The target is a DUF1870 domain-containing protein from Halomonadaceae: MNAKELQALRKMLMLDVSEAAEIIGGVSKRSWQYWEAGRSPVPDDVEDKMLGLLTQRQYLMDEIEAKLDKEGDTISVPFYVHHAEFSEANPGKGILPWRISQSVAAELYANNLVNLK

The starting antibody Fv, with heavy (H:) and light (L:) chains each numbered sequentially: VH: EVQLVQSGAEVKKPGSSVKVSCKASGGSFRFSVISWVRQAPGQGLEWMGVIYIVLDFANYAQKFQGRVTITADESTSTAYMELSSLRSEDTAVYYCARQLLESLYFQYWGQGTLVTVSS VL: NFMLTQPHSVSESPGKTVTISCTRSSGSFSSGNLQWYQQRPGSAPTTVIYEGKKRPSGVPDRFSGSIDSSSNSASLTISGLKTEDEADYYCQSYDALLWITVFGGGTKLTVL

The predicted pose of the binder on its target:
Amino acid sequence: MNAKELQALRKMLMLDVSEAAEIIGGVSKRSWQYWEAGRSPVPDDVEDKMLGLLTQRQYLMDEIEAKLDKEGDTISVPFYVHHAEFSEANPGKGILPWRISQSVAAELYANNLVNLK
Amino acid sequence: EVQLVQSGAEVKKPGSSVKVSCKASGGSFRFSVISWVRQAPGQGLEWMGVIYIVLDFANYAQKFQGRVTITADESTSTAYMELSSLRSEDTAVYYCARQLLESLYFQYWGQGTLVTVSS
Amino acid sequence: NFMLTQPHSVSESPGKTVTISCTRSSGSFSSGNLQWYQQRPGSAPTTVIYEGKKRPSGVPDRFSGSIDSSSNSASLTISGLKTEDEADYYCQSYDALLWITVFGGGTKLTVL
């Protein structure tokens, strides 16, 4: 994984730099920025974690798409602007499920497949 | 061949904690997803939680949130489940079960660990 | 999150066919998100169907799985029943929003 691929995946997952640095990298924000700038190579363990998150994202895409196929009409999916709202609706759930849910909802809305609520 | 070997049976008093281990051999531990599933006598399977080892991320069923902790040690290829504030209804066989990161089914199961909670 | 509902018990004679249902309370089954496990007394569960209809190596082809999206239900069908099929059967799915696994309540199959 190169620097541009790391940055592209982080943005597609809707993670901010500080979240990605802490949760995925276990590093400071500055260290993560060095990886995205191409000043240091992306560690293999960071690449593995990013690919693992893409797998979880795909499971959620598959679930919502199955619901769309079943109902035949546009459905509404929740979009939680803040983690506190996600956590209130889904007690004990952390940043990663929340950000994956945002990423999927945004893509499906942009493709005119769902409304956001 | 992947094998999951769990720690031995335990007898505990109400209010105490138990920590069950699950040692994996064969396959890639790093890309494993390890769930803990319990079964009370004469009852069905109950999923407790999971660890995504490569993500260093644990997630729990709502019923167990706040009482269960699932961890893994890559250096020993061992996952752990700790259940605190034990009650008599926590008496069960506790299984660890393994899936690969890109799979949703439990291909391999540990032998089970009987935890008995009695006063 | 959702629940999976199974009948408590089913029974049928050797050589006959039985179907065990699994109904999801909310959301929809995706094609890769349904598994079936067999559990004999005193043993850990084993997989008999994964990804809706696939069989692991060693599972006989008289075991089959299906998903009905319109009713949000799934079925395990066992044809040519044998006495060794007498076991508990569990369906399982994944809640991809919450990253949690859900099991059905289990079905006791009796072969008489």

All structures and binding changes here are computed, and none is confirmed by measurement.

What does L:D95K/L:L97Y do to the starting design, the first reference? L:Asp95 sits near the target's like-charged Glu63, and L:Leu97 rests against its Leu60 (unprefixed residues are always the target's). Predicted affinity falls sharply. The variant cannot be placed reliably, so although the charge reversal looks sensible, neither substitution's effect can be read separately.

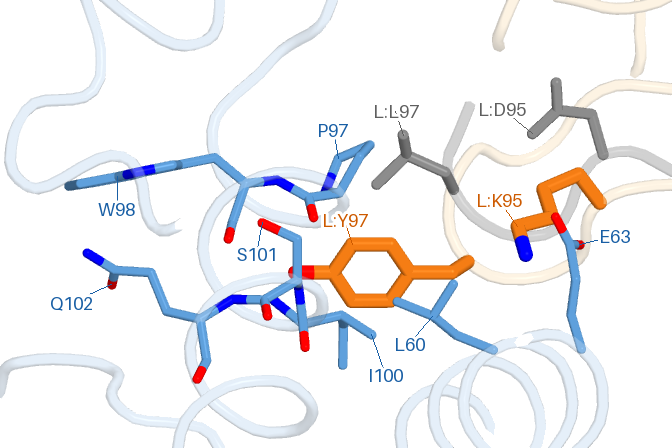
L:D95K/L:L97Y is overlaid on the reference pose near Leu60 and Glu63, with old side chains gray, new ones orange and target residues blue. Dashes in these pictures mark polar contacts in a single prediction; a bond that most other predictions lack is treated as absent in the text.

How does H:N59Q/H:L104H/L:F29I fare? H:Asn59 hydrogen-bonds to Lys93, H:Leu104 lies against Tyr59, and L:Phe29 grazes Ala66. The variant ranks far worse. Its position on the target is uncertain; a longer amide or a polar ring might disturb the existing contacts.

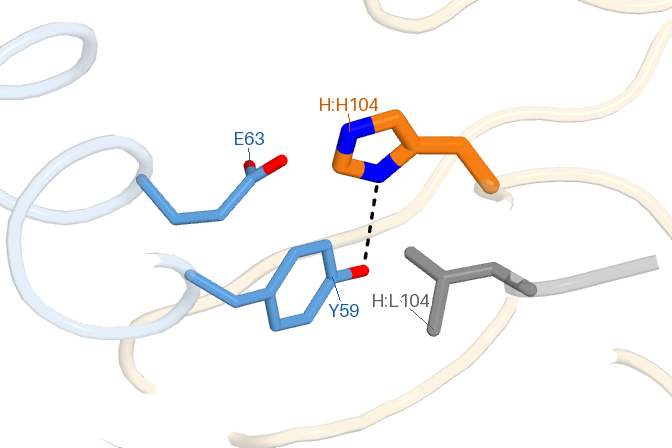
H:L104H is shown with Tyr59 and Glu63.

What happens with L:S30R alone? L:Ser30 touches Asp62. The substitution is computed to be unfavorable, and no dependable pose emerges. Arginine would complement the acidic neighbor in charge, so its bulk may be the difficulty.

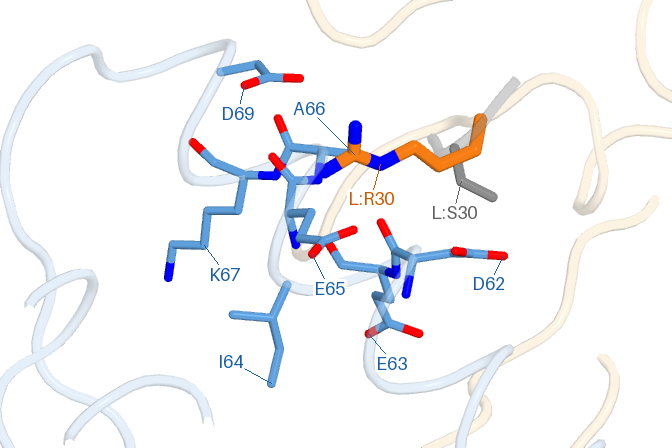
L:S30R is overlaid on the reference pose near Asp62, Glu63 and Ala66.

What about H:F31Y/L:A96S/L:W99E? H:Phe31 contacts Asp48, while L:Ala96 meets Tyr59 and Leu60 and makes a backbone hydrogen bond to Glu63. L:Trp99 nestles among Gln56, Leu96, Pro97 and Ile100. Predicted affinity falls steeply, with no trustworthy structure. Placing a charge on tryptophan's largely nonpolar patch is a plausible cause, though this round does not isolate it.

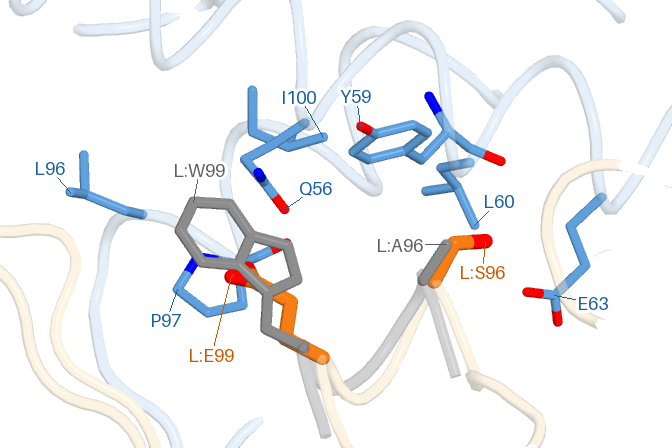
L:A96S/L:W99E is overlaid on the reference pose among Gln56, Tyr59, Leu60, Leu96, Pro97 and Ile100.

Where does H:F31N/H:F57Y lead? H:Phe31 leans on Asp48, and H:Phe57 on Leu96 and Pro97. The pair ranks better and becomes the reference. H:Asn31 makes no lasting contact, while H:Tyr57 keeps a ring against Pro97 and adds a hydrogen bond to the Gly94 backbone. That bond may help, as may removing a greasy ring from beside an acid.

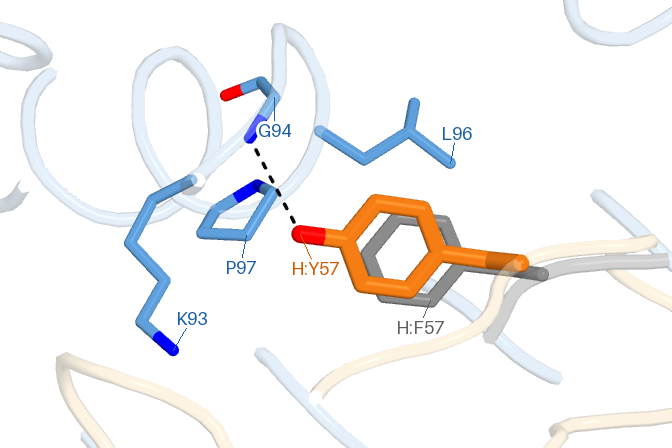
H:F57Y is shown with Lys93, Gly94, Leu96 and Pro97.

Does H:L101I make a difference? H:Leu101 lies over Gly52. Predicted affinity is about unchanged, so leucine stays. Isoleucine only brushes Gly52, Thr55, Gln56 and Tyr59, suggesting that the exact branching matters little here.

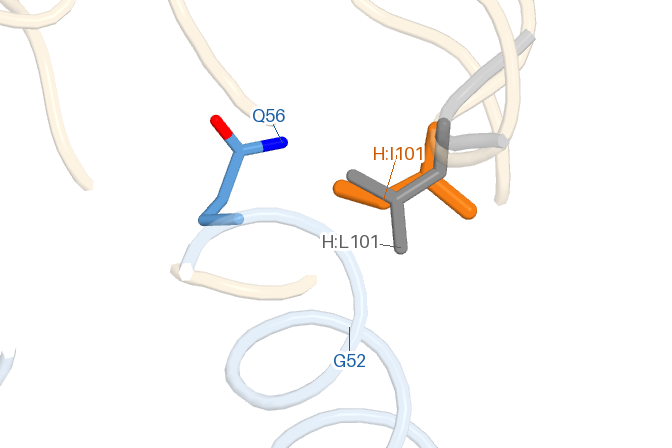
H:L101I appears beside Gly52 and Gln56.

What comes of H:L101V/H:E102T/L:Y94W? H:Leu101 covers Gly52, H:Glu102 makes a backbone hydrogen bond to Tyr59, and L:Tyr94 touches Tyr59 while hydrogen-bonding to Gln56. The combination is computed to be strongly unfavorable. No reliable pose is available to explain it, though the larger tryptophan could crowd the area around Tyr59.

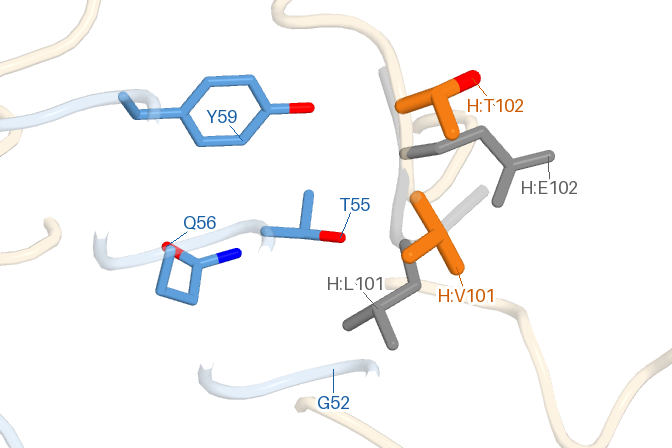
H:L101V/H:E102T is drawn with Gly52, Thr55, Gln56 and Tyr59.

How does L:L97F compare? L:Leu97 contacts Leu60. Predicted affinity rises, and the substitution joins the reference. Phenylalanine keeps Leu60 and also reaches Pro78, Phe86 and Ser101, apparently filling a mostly hydrophobic recess that leucine leaves partly empty. The earlier tyrosine variant may have suffered from its extra hydroxyl or from the accompanying L:D95K.

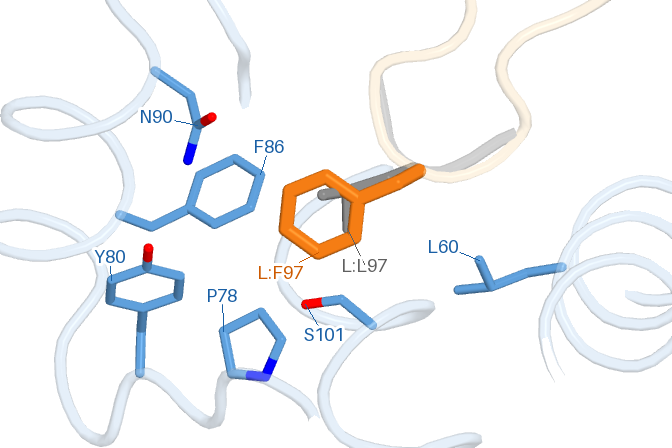
L:L97F is shown among Leu60, Pro78, Phe86 and Ser101.

What is the effect of H:Y57V? H:Tyr57 hydrogen-bonds to the Gly94 backbone and, in this reference, rests on Leu96 and Pro97. The variant ranks worse. Valine merely skims Leu96, and H:Asn59 loses its packing against Lys93. A short side chain seems unable to span the surface that the ring covers.

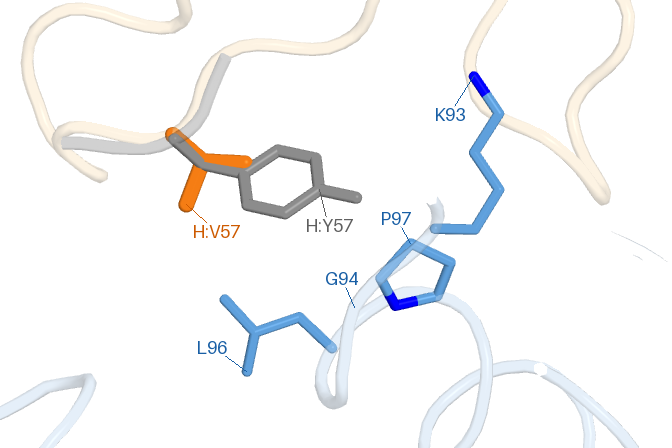
H:Y57V appears with Lys93, Gly94, Leu96 and Pro97.

What about H:Q99R/H:L101I/L:S28A? H:Gln99 has no persistent target contact, H:Leu101 sits on Gly52, and L:Ser28 touches Ala66. Predicted affinity rises sharply, and all three are carried forward. H:Arg99 also lacks a steady contact, so the interface does not explain any part it plays. H:Ile101 keeps Gly52 and makes a backbone hydrogen bond to Tyr59, although this substitution alone was neutral earlier. L:Ala28 meets both Ala66 and Lys70, and Lys70 gains a backbone hydrogen bond with L:Gly27 and packing with L:Asn72. A closer fit of this light-chain loop may account for some of the gain.

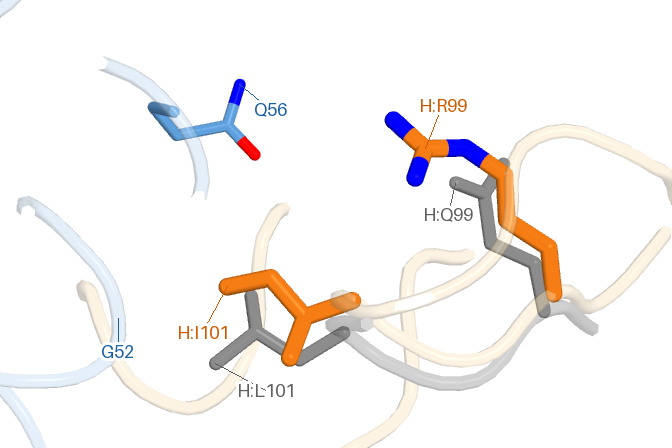
H:Q99R/H:L101I is drawn with Gly52 and Gln56.

How does the design respond to H:Y57Q/L:W99L? H:Tyr57 engages Gly94 and Pro97, and L:Trp99 spreads across Gln56, Leu96, Pro97 and Ile100. The pair ranks far worse and yields no credible pose. Removing both rings probably strips much of the packing around Pro97, but their shares cannot be separated.

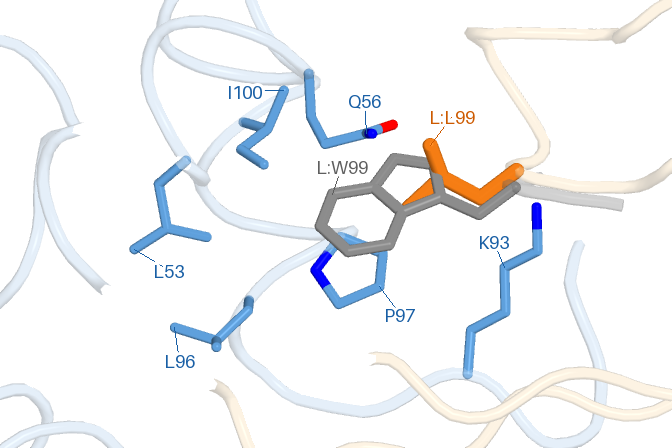
L:W99L is shown among Gln56, Leu96, Pro97 and Ile100.

Does H:L104I change anything? H:Leu104 presses against Tyr59. The substitution is computed to be unfavorable. Isoleucine still touches that ring, but the backbone hydrogen bond of H:Ile101 moves from Tyr59 to Gln56. Branching nearer the backbone may nudge the loop into a less suitable position.

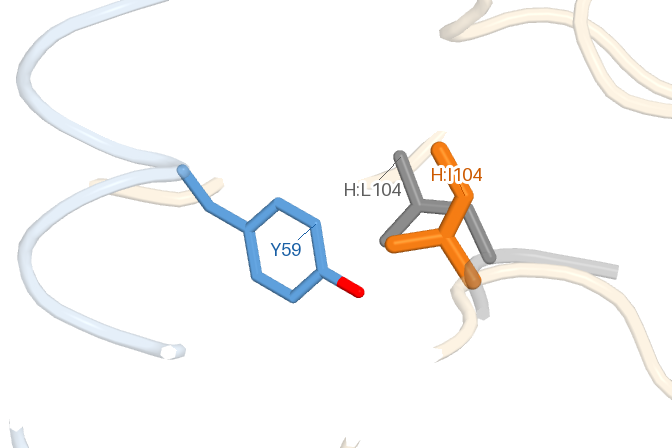
H:L104I appears next to Tyr59.

What follows from L:A28S, which restores the starting residue? L:Ala28 contacts Ala66 and Lys70. Predicted affinity falls, so alanine stays. Serine touches the same residues, but Lys70 loses its links to L:Gly27 and L:Asn72. This isolates alanine as a contributor to the earlier gain, probably through the way it seats its neighbors.

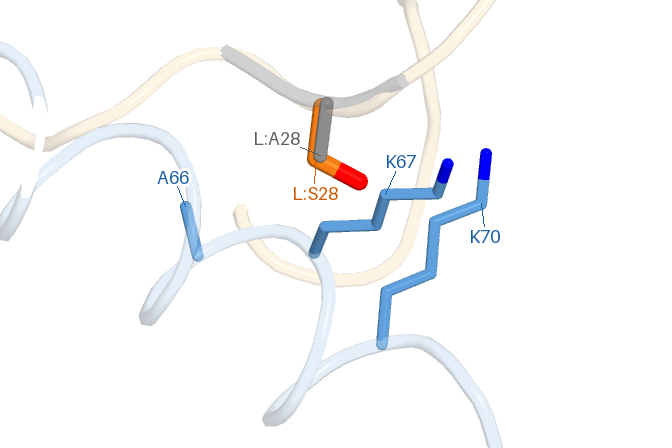
L:A28S is drawn with Ala66, Lys67 and Lys70.

And what of the reversal H:I101L? H:Ile101 rests on Gly52 and makes a backbone hydrogen bond to Tyr59. The variant ranks about level, and the reference keeps isoleucine. Leucine makes the same contacts, again suggesting that either isomer serves and that H:L101I added little to the triple substitution.

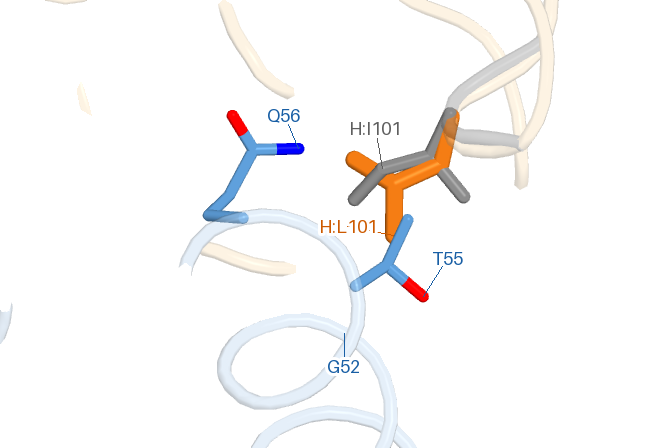
H:I101L is shown with Gly52, Thr55 and Gln56.

What does L:Y94F do? L:Tyr94 hydrogen-bonds to Gln56 and lies against Tyr59. Predicted affinity holds roughly steady, and tyrosine is retained. Phenylalanine preserves the Tyr59 contact, while H:Tyr52 picks up a hydrogen bond to Gln56, which may compensate for the missing hydroxyl.

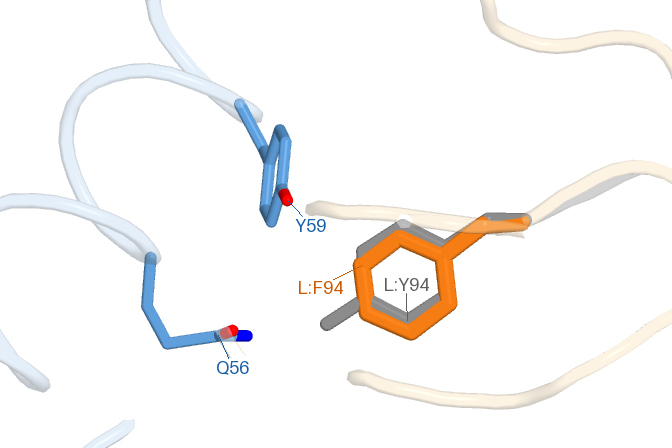
L:Y94F appears beside Gln56 and Tyr59.

Which design ranks best overall? It carries H:F31N/H:F57Y/H:Q99R/H:L101I/L:S28A/L:L97F, ranks far better than the start, and has a confidently modelled interface.

Its sequence is: VH: EVQLVQSGAEVKKPGSSVKVSCKASGGSFRNSVISWVRQAPGQGLEWMGVIYIVLDYANYAQKFQGRVTITADESTSTAYMELSSLRSEDTAVYYCARRLIESLYFQYWGQGTLVTVSS VL: NFMLTQPHSVSESPGKTVTISCTRSSGAFSSGNLQWYQQRPGSAPTTVIYEGKKRPSGVPDRFSGSIDSSSNSASLTISGLKTEDEADYYCQSYDAFLWITVFGGGTKLTVL

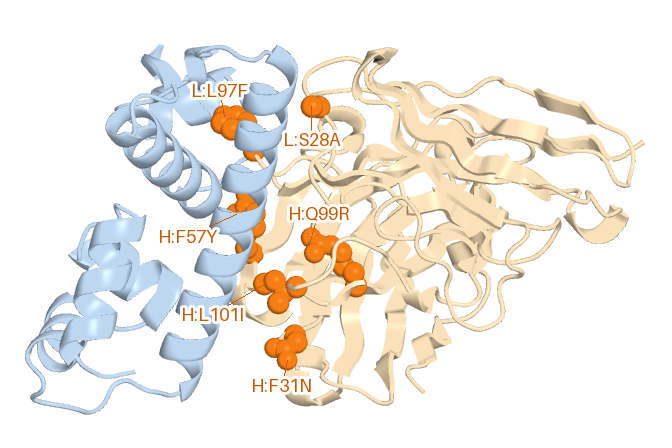
The whole final complex is shown with the target pale blue, the binder pale orange and side chains that differ from the start as orange spheres.

What does this target want from a binder? The predictions favor aromatic side chains on its nonpolar patches: L:Phe97 among Leu60, Pro78 and Phe86, L:Trp99 over Leu96, Pro97 and Ile100, and H:Tyr57 on Pro97 with a hydrogen bond to Gly94. Around Tyr59 they favor H:Leu104 over isoleucine, while accepting leucine or isoleucine at H:101 and tyrosine or phenylalanine at L:94. Near Ala66 and Lys70 they prefer alanine to serine at L:28. The model also retains salt bridges from H:Arg30 to Asp48 and L:Arg24 to Glu63, though no round tests them.

The predictions disfavor trading the ring at H:57 for valine and putting arginine at L:30; a nearby acid is not reason enough to add a positive charge. Variants that replace L:Trp99 or put tryptophan at L:94 rank far worse, but always alongside other substitutions, so those warnings are less certain.